Mutating a minibinder against a PaaI family thioesterase

The target is a PaaI family thioesterase from Lysinibacillus endophyticus: MTSEYISPFWEHISLKVTLSADGKSEVTIPVQKEVLNFGGNVQGGVIATLIDVATGSAVASILSEGQKIVTTDLTIHYVLPGQGKMLTGKGHIKHKGRTLAVANGEVFNDAGQLIALGSASFRIIE

The starting binder is: SKLTKADRKAIRAIQEKVGAKQAKNGGKDLSKADIKEMAADIKKALKKHKGLRAGLFRLYQMLPLKQAKQVAKLLQ

Computed backbone of the complex, before any changes:
Amino acid sequence: MTSEYISPFWEHISLKVTLSADGKSEVTIPVQKEVLNFGGNVQGGVIATLIDVATGSAVASILSEGQKIVTTDLTIHYVLPGQGKMLTGKGHIKHKGRTLAVANGEVFNDAGQLIALGSASFRIIE
Amino acid sequence: SKLTKADRKAIRAIQEKVGAKQAKNGGKDLSKADIKEMAADIKKALKKHKGLRAGLFRLYQMLPLKQAKQVAKLLQ
């Protein structure tokens, strides 16, 4: 039941979806050893995961029952090193058609600094 | 089952309350007392908003799986 909504990968990096409503989302991770590269910054792939999950959760918040999405494109622009106590991904939908959804996402640290921004496209499947 | 505007508002109120606690503790796991309080808030909301059950997954996704299971068990 609950395991259907929480990925083992999310568990491994302590990712939580703290808001998913009305085409908007917030997603958090603590900055801890599981997400760090050898330089002590959050790995770029984890930041990309934050944007993928944030954009996907924003789209999922307005899907009809039975609809699913798969990511078809993900673009990330890394602005600052992933540093702080916690990173927050924020997603907001830009477009929803019958088969295509597009959303933008941003990642901030707990000091309010912009770490990364991007967009994702999704195929809507029934 | 489709969530009404009232159902979504009730879910969002719980999300905001839990999220504020998570922000104060740096995103760490909620205490046992906070988990009990969250479950009680959900139970109360379910009495007023029968359709809210279709949206419980949004509240579970706020928690580590172990705590989500604890909340779900308390709702039984």

All structures here are computed, and every change in binding reflects a prediction about the variant's interface, not a measurement.

1. Is the M62Y, K69N variant worth pursuing for binding? It is compared with the reference, meaning the best design so far, which for now is the starting binder. There, M62 in helix 3 rests on target T18, and K69 in helix 4 grazes target T2. No, it is predicted to bind far worse, and the mutations are dropped. The binder has no reliable placement on the target, so no new contacts can be read. A rigid tyrosine ring may not fit where flexible methionine did, although K69N could share the blame.

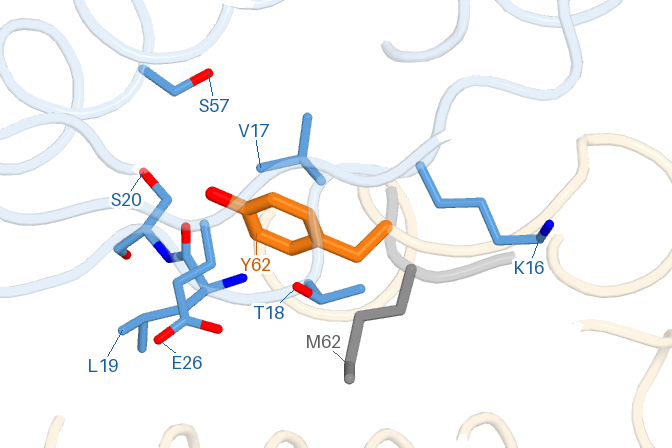
M62Y near target K16, V17, T18 and L19, with the old side chain in gray, the new one in orange and target residues in blue. Throughout, dashed lines are the polar contacts of just the one model drawn; the discussion ignores those that don't recur across predictions.

2. Which better describes the G26A, G27P, A68L variant: a stronger binder than the reference, or a weaker one? In a binder loop, G26 brushes target M86 and the G27 backbone hydrogen-bonds to target K16, while A68 in helix 4 sits against target T2. A weaker one, by prediction, with an uncertain bound position. Proline restricts a backbone that glycine leaves free, and leucine needs more room than alanine, so either could be the trouble.

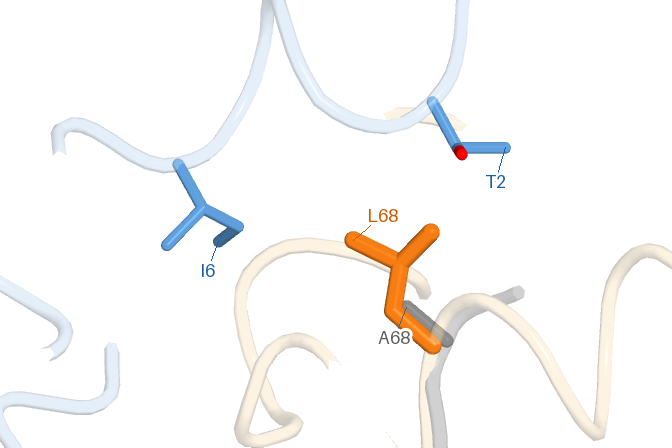
A68L beside target T2 and I6.

3. Is Q61A harmful or helpful to the complex? Binder Q61, in helix 3, lies against target Y5 and W10, hydrogen-bonds to the backbone of that Y5, and shares a backbone-to-backbone hydrogen bond with target V17. Very harmful, in the prediction, and no dependable complex emerges. Alanine keeps the backbone but has neither the reach nor the amide of glutamine, which suggests that this side chain anchors the binder.

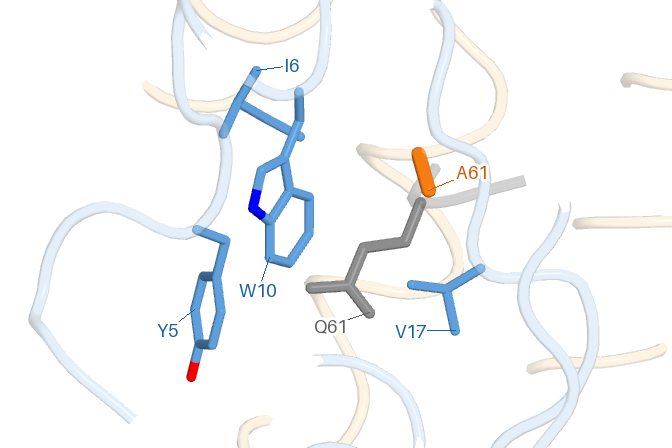
Q61A with target Y5, I6, W10 and V17.

4. Do R8K, Q22E and Q61N make this binder stickier? In helix 1, R8 forms a salt bridge with target D22, and Q22 lightly touches target K16 and T18. Binder Q61 meets target Y5, W10 and V17. No, it is predicted to be much less sticky, and its position on the target is unresolved. Asparagine keeps the amide but is one carbon shorter, so it may fall short of the target backbone. The other two mutations cannot be ruled out.

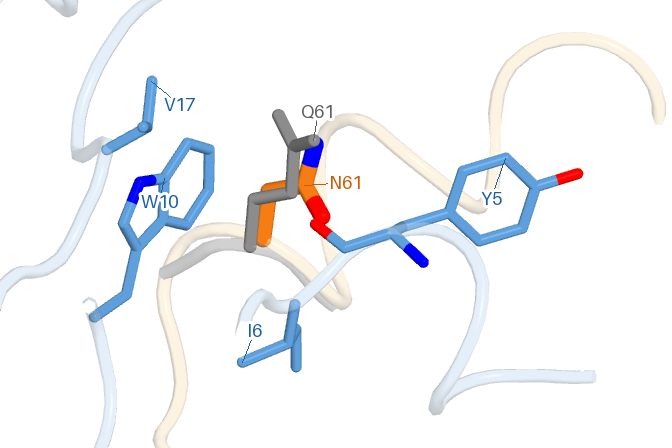
Q61N with target Y5, I6, W10 and V17.

5. Should we expect Y60K to leave binding intact, or change it? Binder Y60, in helix 3, leans on target T2. Expect a change, and much for the worse: the modelled binder has no settled place on the target. A broad aromatic ring probably gives this threonine a surface that a slender, charged lysine cannot, and it may also support the binder's own fold.

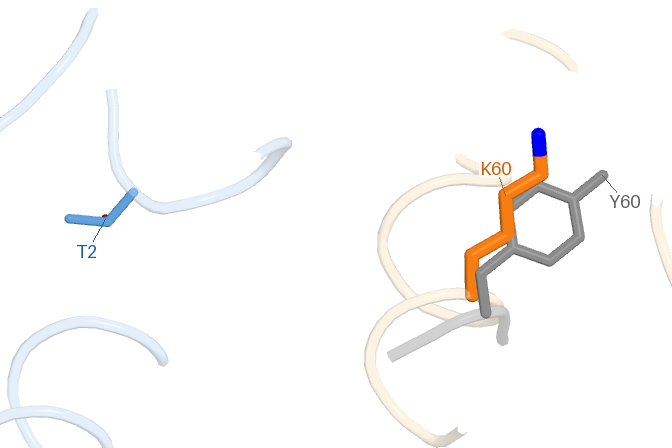
Y60K beside target T2.

6. What would you predict P64S does to target engagement? Binder P64 sits in the loop between helices 3 and 4, against target K16. Probably much stronger engagement, and this variant becomes the reference. S64 only skims target I6, E11 and K16, and binder R58 loses its hydrogen bond to the backbone of target S61, so the contacts do not explain the gain. Perhaps removing the proline ring lets the loop seat the neighbouring helices more comfortably.

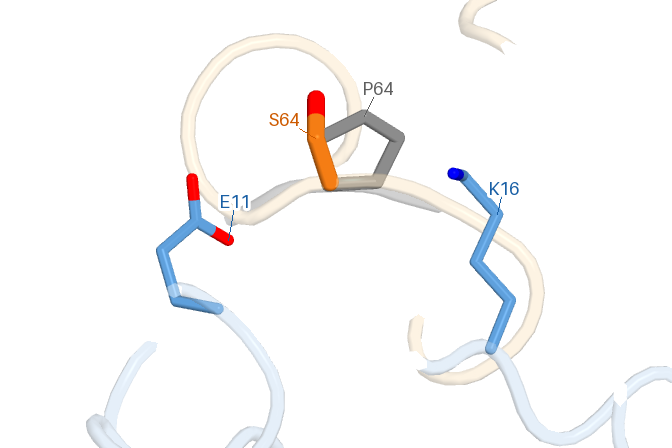
P64S near target E11 and K16.

7. Is the R8H, Q15Y, R58T variant worth pursuing? In helix 1, R8 pairs with target D22 and Q15 rests on target L19, while R58 in helix 3 hydrogen-bonds to the backbone of target S20. No, its predicted binding is far worse, with no trustworthy arrangement of the two chains. Histidine and threonine both lack arginine's reach and steady charge, and tyrosine adds bulk, so several contacts may fail together.

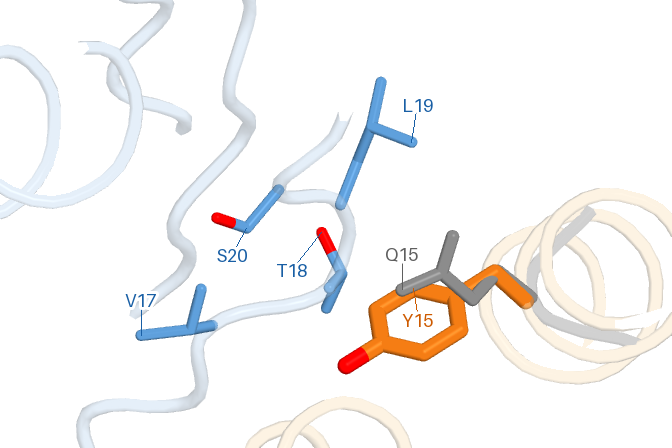
Q15Y with target V17, T18, L19 and S20.

8. Is the Q15N, L65A, K69H variant a stronger binder than the reference, or a weaker one? Binder Q15 touches target L19. In helix 4, L65 covers target T2 and S3 and bonds through its backbone to target E11, and K69 just reaches target T2. A far weaker one, as computed. N15 stays on target L19 and adds a hydrogen bond to the backbone of target T18, and H69 remains marginal. A65 keeps its backbone bond but loses the packing, and binder R58 lets go of target S20. Losing leucine's nonpolar bulk is a plausible cause, though it is not tested alone.

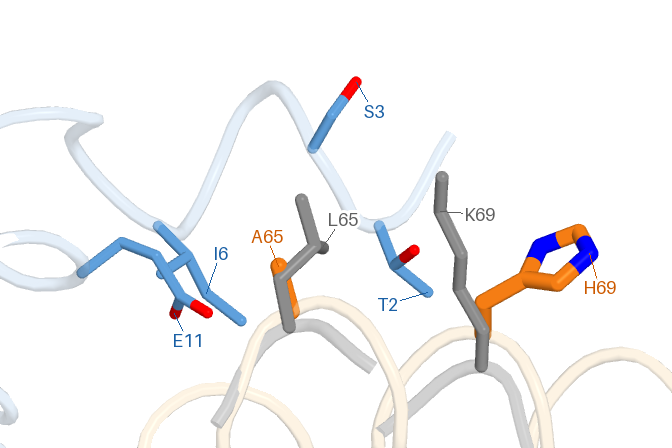
L65A and K69H with target T2, S3, I6 and E11.

9. Is M62I harmful or helpful to the complex? In the reference, binder M62 lies on target T18 and shares a backbone hydrogen bond with target V17. Predicted to be severely harmful, leaving no credible docked structure. Isoleucine is nonpolar and similar in size, so shape probably matters here. It branches right beside the backbone, whereas methionine is unbranched and can bend into a narrow space.

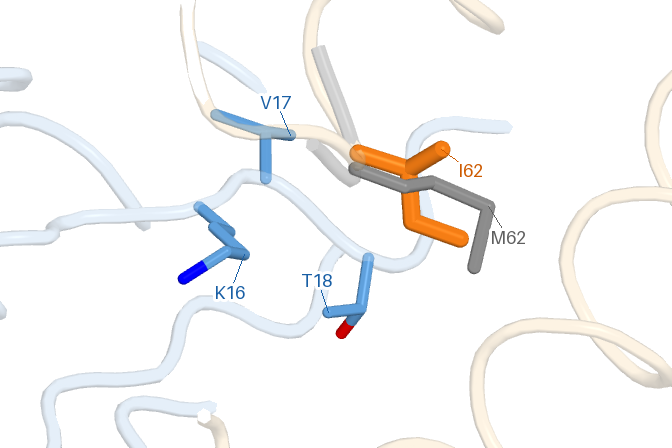
M62I with target K16, V17 and T18.

10. Do Q22S, K28R and M62F make the binder stickier? Binder Q22 grazes target K16, T18 and M86, loop residue K28 grazes target K16, P30 and Q32, and M62 sits at target V17 and T18. No, far less sticky by prediction, and the binder cannot be placed with confidence. The three mutations cannot be separated, but the result fits the idea that position 62 suits a pliable chain better than a ring or a branch.

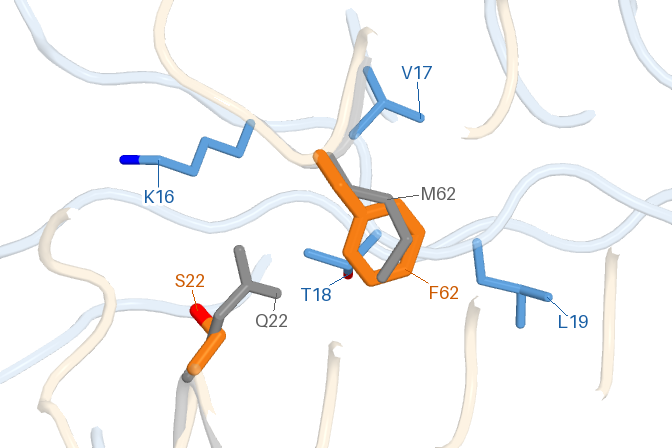
M62F and Q22S with target K16, V17, T18 and L19.

11. Should we expect A23H and G27S to leave binding intact, or change it? A23 in helix 1 brushes target M86, and binder G27 bonds through its backbone to target K16. Expect them to leave it about intact, so the reference stays. H23 still only brushes target M86. S27 keeps the backbone bond, adds a hydrogen bond to target T28 and nestles against target P30 and M86. Meanwhile binder D29 loses a salt bridge with target K16, so gains and losses may cancel.

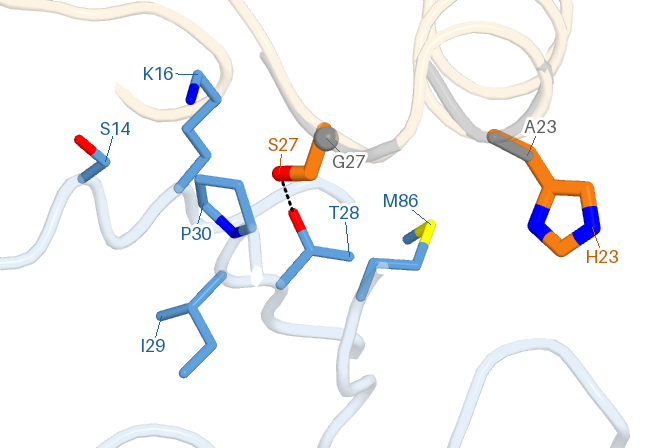
G27S and A23H with target K16, T28, P30 and M86.

12. What consequence would you predict for G26Q with L63D? Both are binder loop positions with only faint contacts, G26 to target P30, K85 and M86, and L63 to target I6 and K16. Probably much weaker engagement, with no clear binding position. Such light contacts explain little. Aspartate may put a charge where leucine helped pack the binder itself, or the other loop may need glycine's freedom.

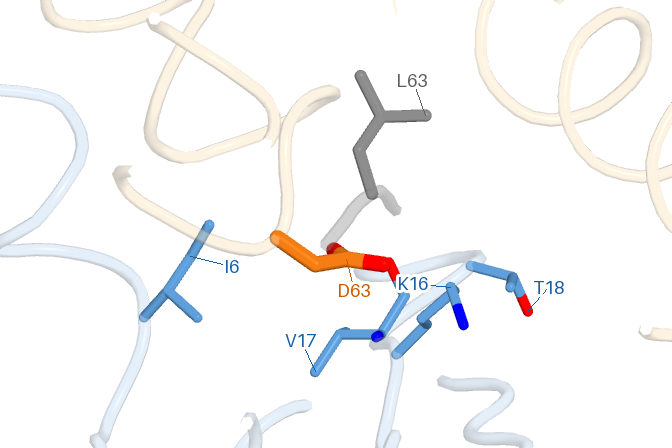
L63D with target I6, K16, V17 and T18.

13. Is the Q61L, A68S, K69F variant worth pursuing? Binder Q61 bonds to the backbones of target Y5 and V17 and lies against target Y5 and W10. Binder A68 rests on target T2, which K69 hardly reaches. No, it is computed to bind far worse. L61 keeps the Y5 packing and the V17 bond, but loses the hydrogen bond to target Y5 and the contact with target W10. S68 adds a hydrogen bond to target T2 as binder L65 slips off that residue, F69 stays peripheral, and binder S1 gains a bond to target E65. The missing amide is a likely contributor that the new bonds apparently cannot offset.

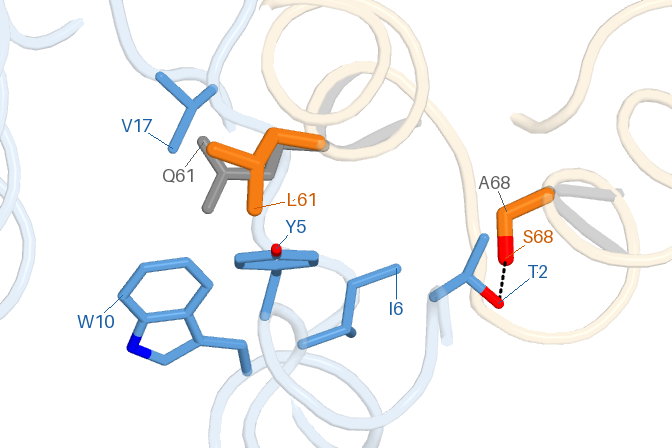
Q61L and A68S with target T2, Y5, W10 and V17.

14. Which better describes the Q15Y, D29S, F57L variant: stronger than the reference, or weaker? Binder Q15 lies on target L19, loop residue D29 forms a salt bridge with target K16, and F57 in helix 3 presses on target Y5. Far weaker, according to the prediction, which yields no firm bound structure. Both variants carrying Q15Y have fared badly, hinting that the ring crowds target L19, but each carries other mutations too.

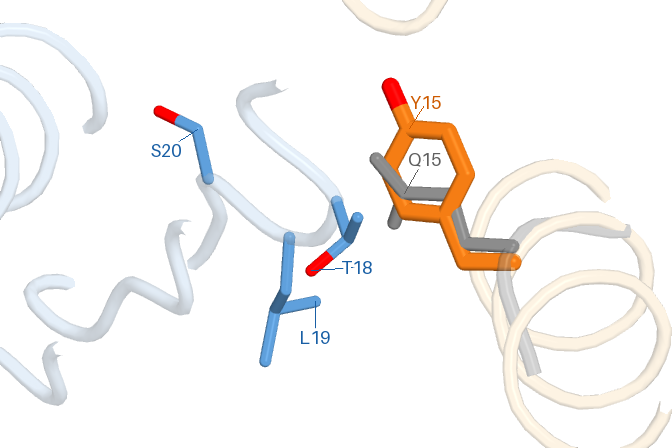
Q15Y with target T18, L19 and S20.

15. Is K43R harmful or helpful to the complex? Binder K43, in helix 2, has no lasting contact with the target. Neither; it is predicted to be roughly neutral and is not kept. R43 makes no steady contact either, and exchanging one positive side chain for another away from the interface presumably changes little.

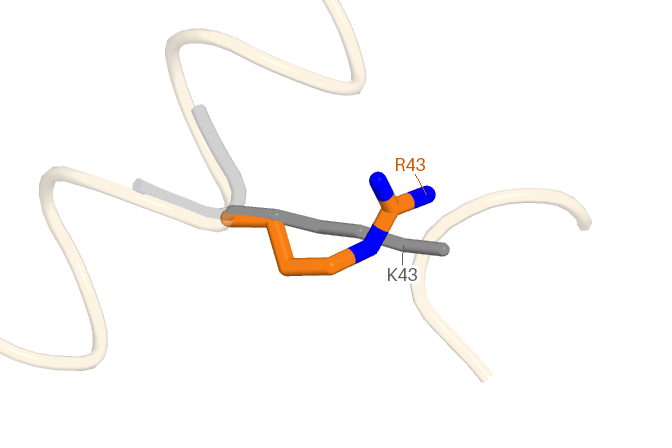
K43R, with no target residue close enough to be drawn.

16. Do A23I and F57K make the binder stickier? Binder A23 only just meets target M86, and binder F57 lies against target Y5. Yes, it is predicted to be stickier, and both mutations join P64S in the reference. I23 now packs against target M86, a good nonpolar match, and K57 still lies on target Y5, probably using its hydrocarbon stem. Nearby, binder R58 regains its bond to the backbone of target S61, Y60 reaches target Y5, and Q61 settles on target V17. Helix 3 seems to sit more snugly, though neither mutation can be credited alone.

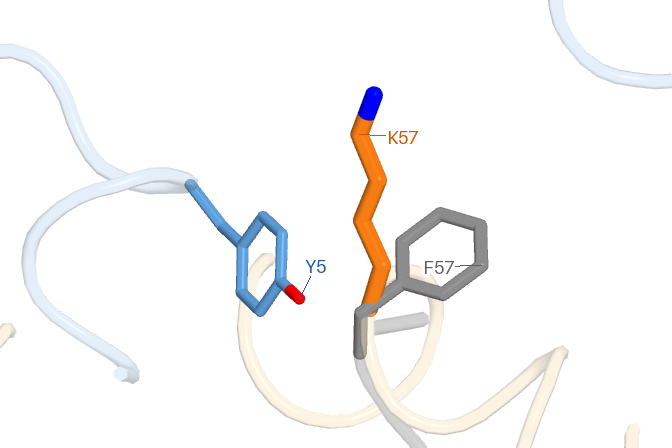
F57K beside target Y5.

17. Should we expect I14L, Q22V and A72E to leave binding intact, or change it? In helix 1, I14 has no steady target contact and Q22 now rests on target T18, while A72 in helix 4 skims target T2. Expect a change for the better, and all three enter the reference. L14 stays off the interface, V22 keeps the contact with target T18, and E72 packs against target T2, although binder R8 loses its salt bridge with target D22. Valine may suit threonine's methyl group, or leucine may steady the helix, but the contacts do not single out a cause.

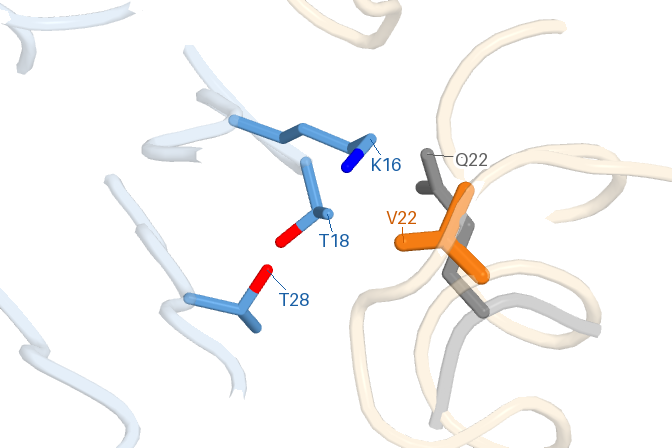
Q22V with target K16, T18 and T28.

18. What would you predict R12K and E72A do to engagement? R12 in helix 1 lies on target A21 and forms a salt bridge with target D22, and binder E72 rests on target T2. Probably no real change, and the reference stands. K12 keeps both contacts, suggesting that either long, positive side chain serves. A72 returns to a glancing touch on target T2, which hints that E72 was not the main source of the previous gain.

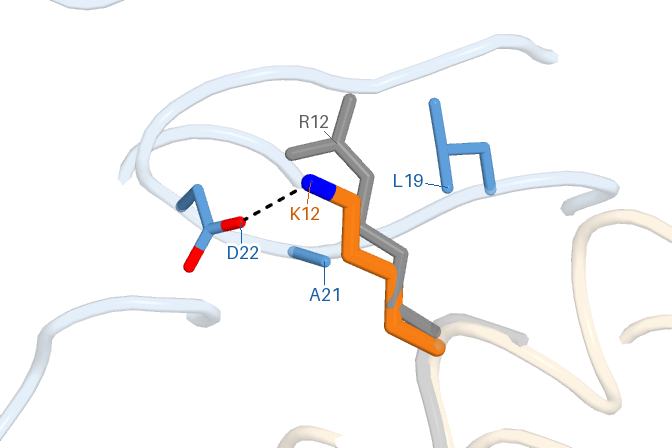
R12K with target L19, A21 and D22.

19. Is Q61L on its own worth pursuing? Binder Q61 now packs against target Y5, W10 and V17 and bonds to the backbones of target Y5 and V17. No, it is predicted to bind worse. L61 holds on to target Y5 and V17, including the V17 backbone bond, but loses the hydrogen bond to target Y5 and the contact with target W10. Together with the alanine and asparagine variants, this suggests that the site favors both glutamine's length and its amide.

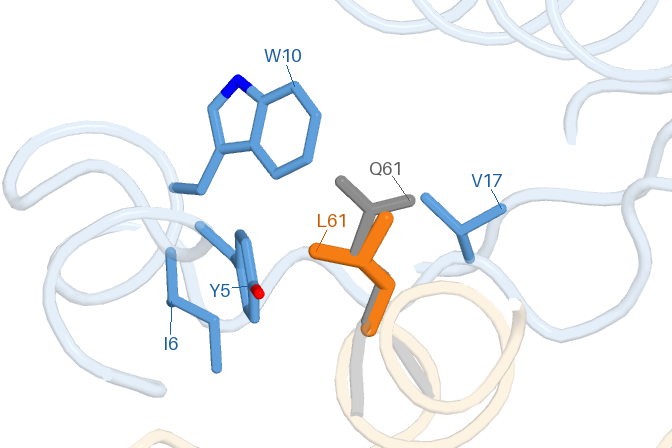
Q61L with target Y5, I6, W10 and V17.

The best design overall is variant 17, which carries I14L, Q22V, A23I, F57K, P64S and A72E and is predicted to bind far better than the start: SKLTKADRKAIRALQEKVGAKVIKNGGKDLSKADIKEMAADIKKALKKHKGLRAGLKRLYQMLSLKQAKQVEKLLQ

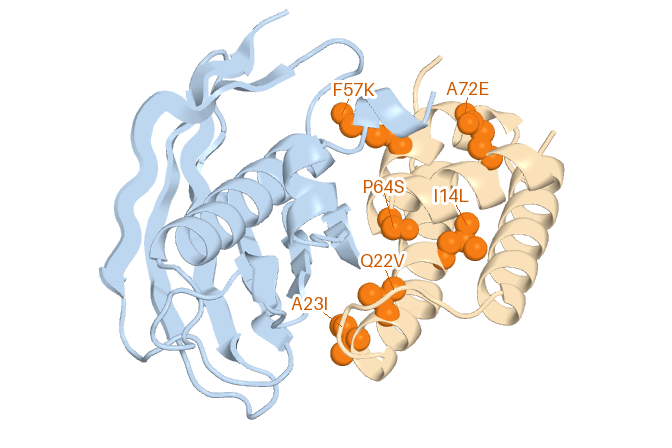
The whole final complex, with the target in pale blue, the binder in pale orange and the side chains that differ from the start as orange spheres.

Against this target, the predictions favor an interface built on three neighbours in binder helix 3, each supported by a single mutation. They are an aromatic Y60 against target T2 and Y5, a glutamine at 61 reaching target W10 and the Y5 backbone, and a flexible, unbranched M62 on target T18. In the following loop, they strongly favor serine over proline at 64.

The evidence elsewhere comes from combined mutations and is less certain. It favors leucine at binder position 65 over the target's N-terminal helix, and nonpolar side chains at 22 and 23 facing target T18 and M86. It also supports keeping Q15 on target L19, R58 within reach of the target backbone, and a positive charge at 12 opposite target D22. Binder position 57 need not be aromatic, and 27 appears to accept serine.

The changes to avoid, by these predictions, are shortening binder Q61 or removing its amide, placing a branch or ring at 62, and putting lysine at 60. Tyrosine at 15, proline at 27, aspartate at 63 and alanine at 65 are also suspect, though none was tried alone.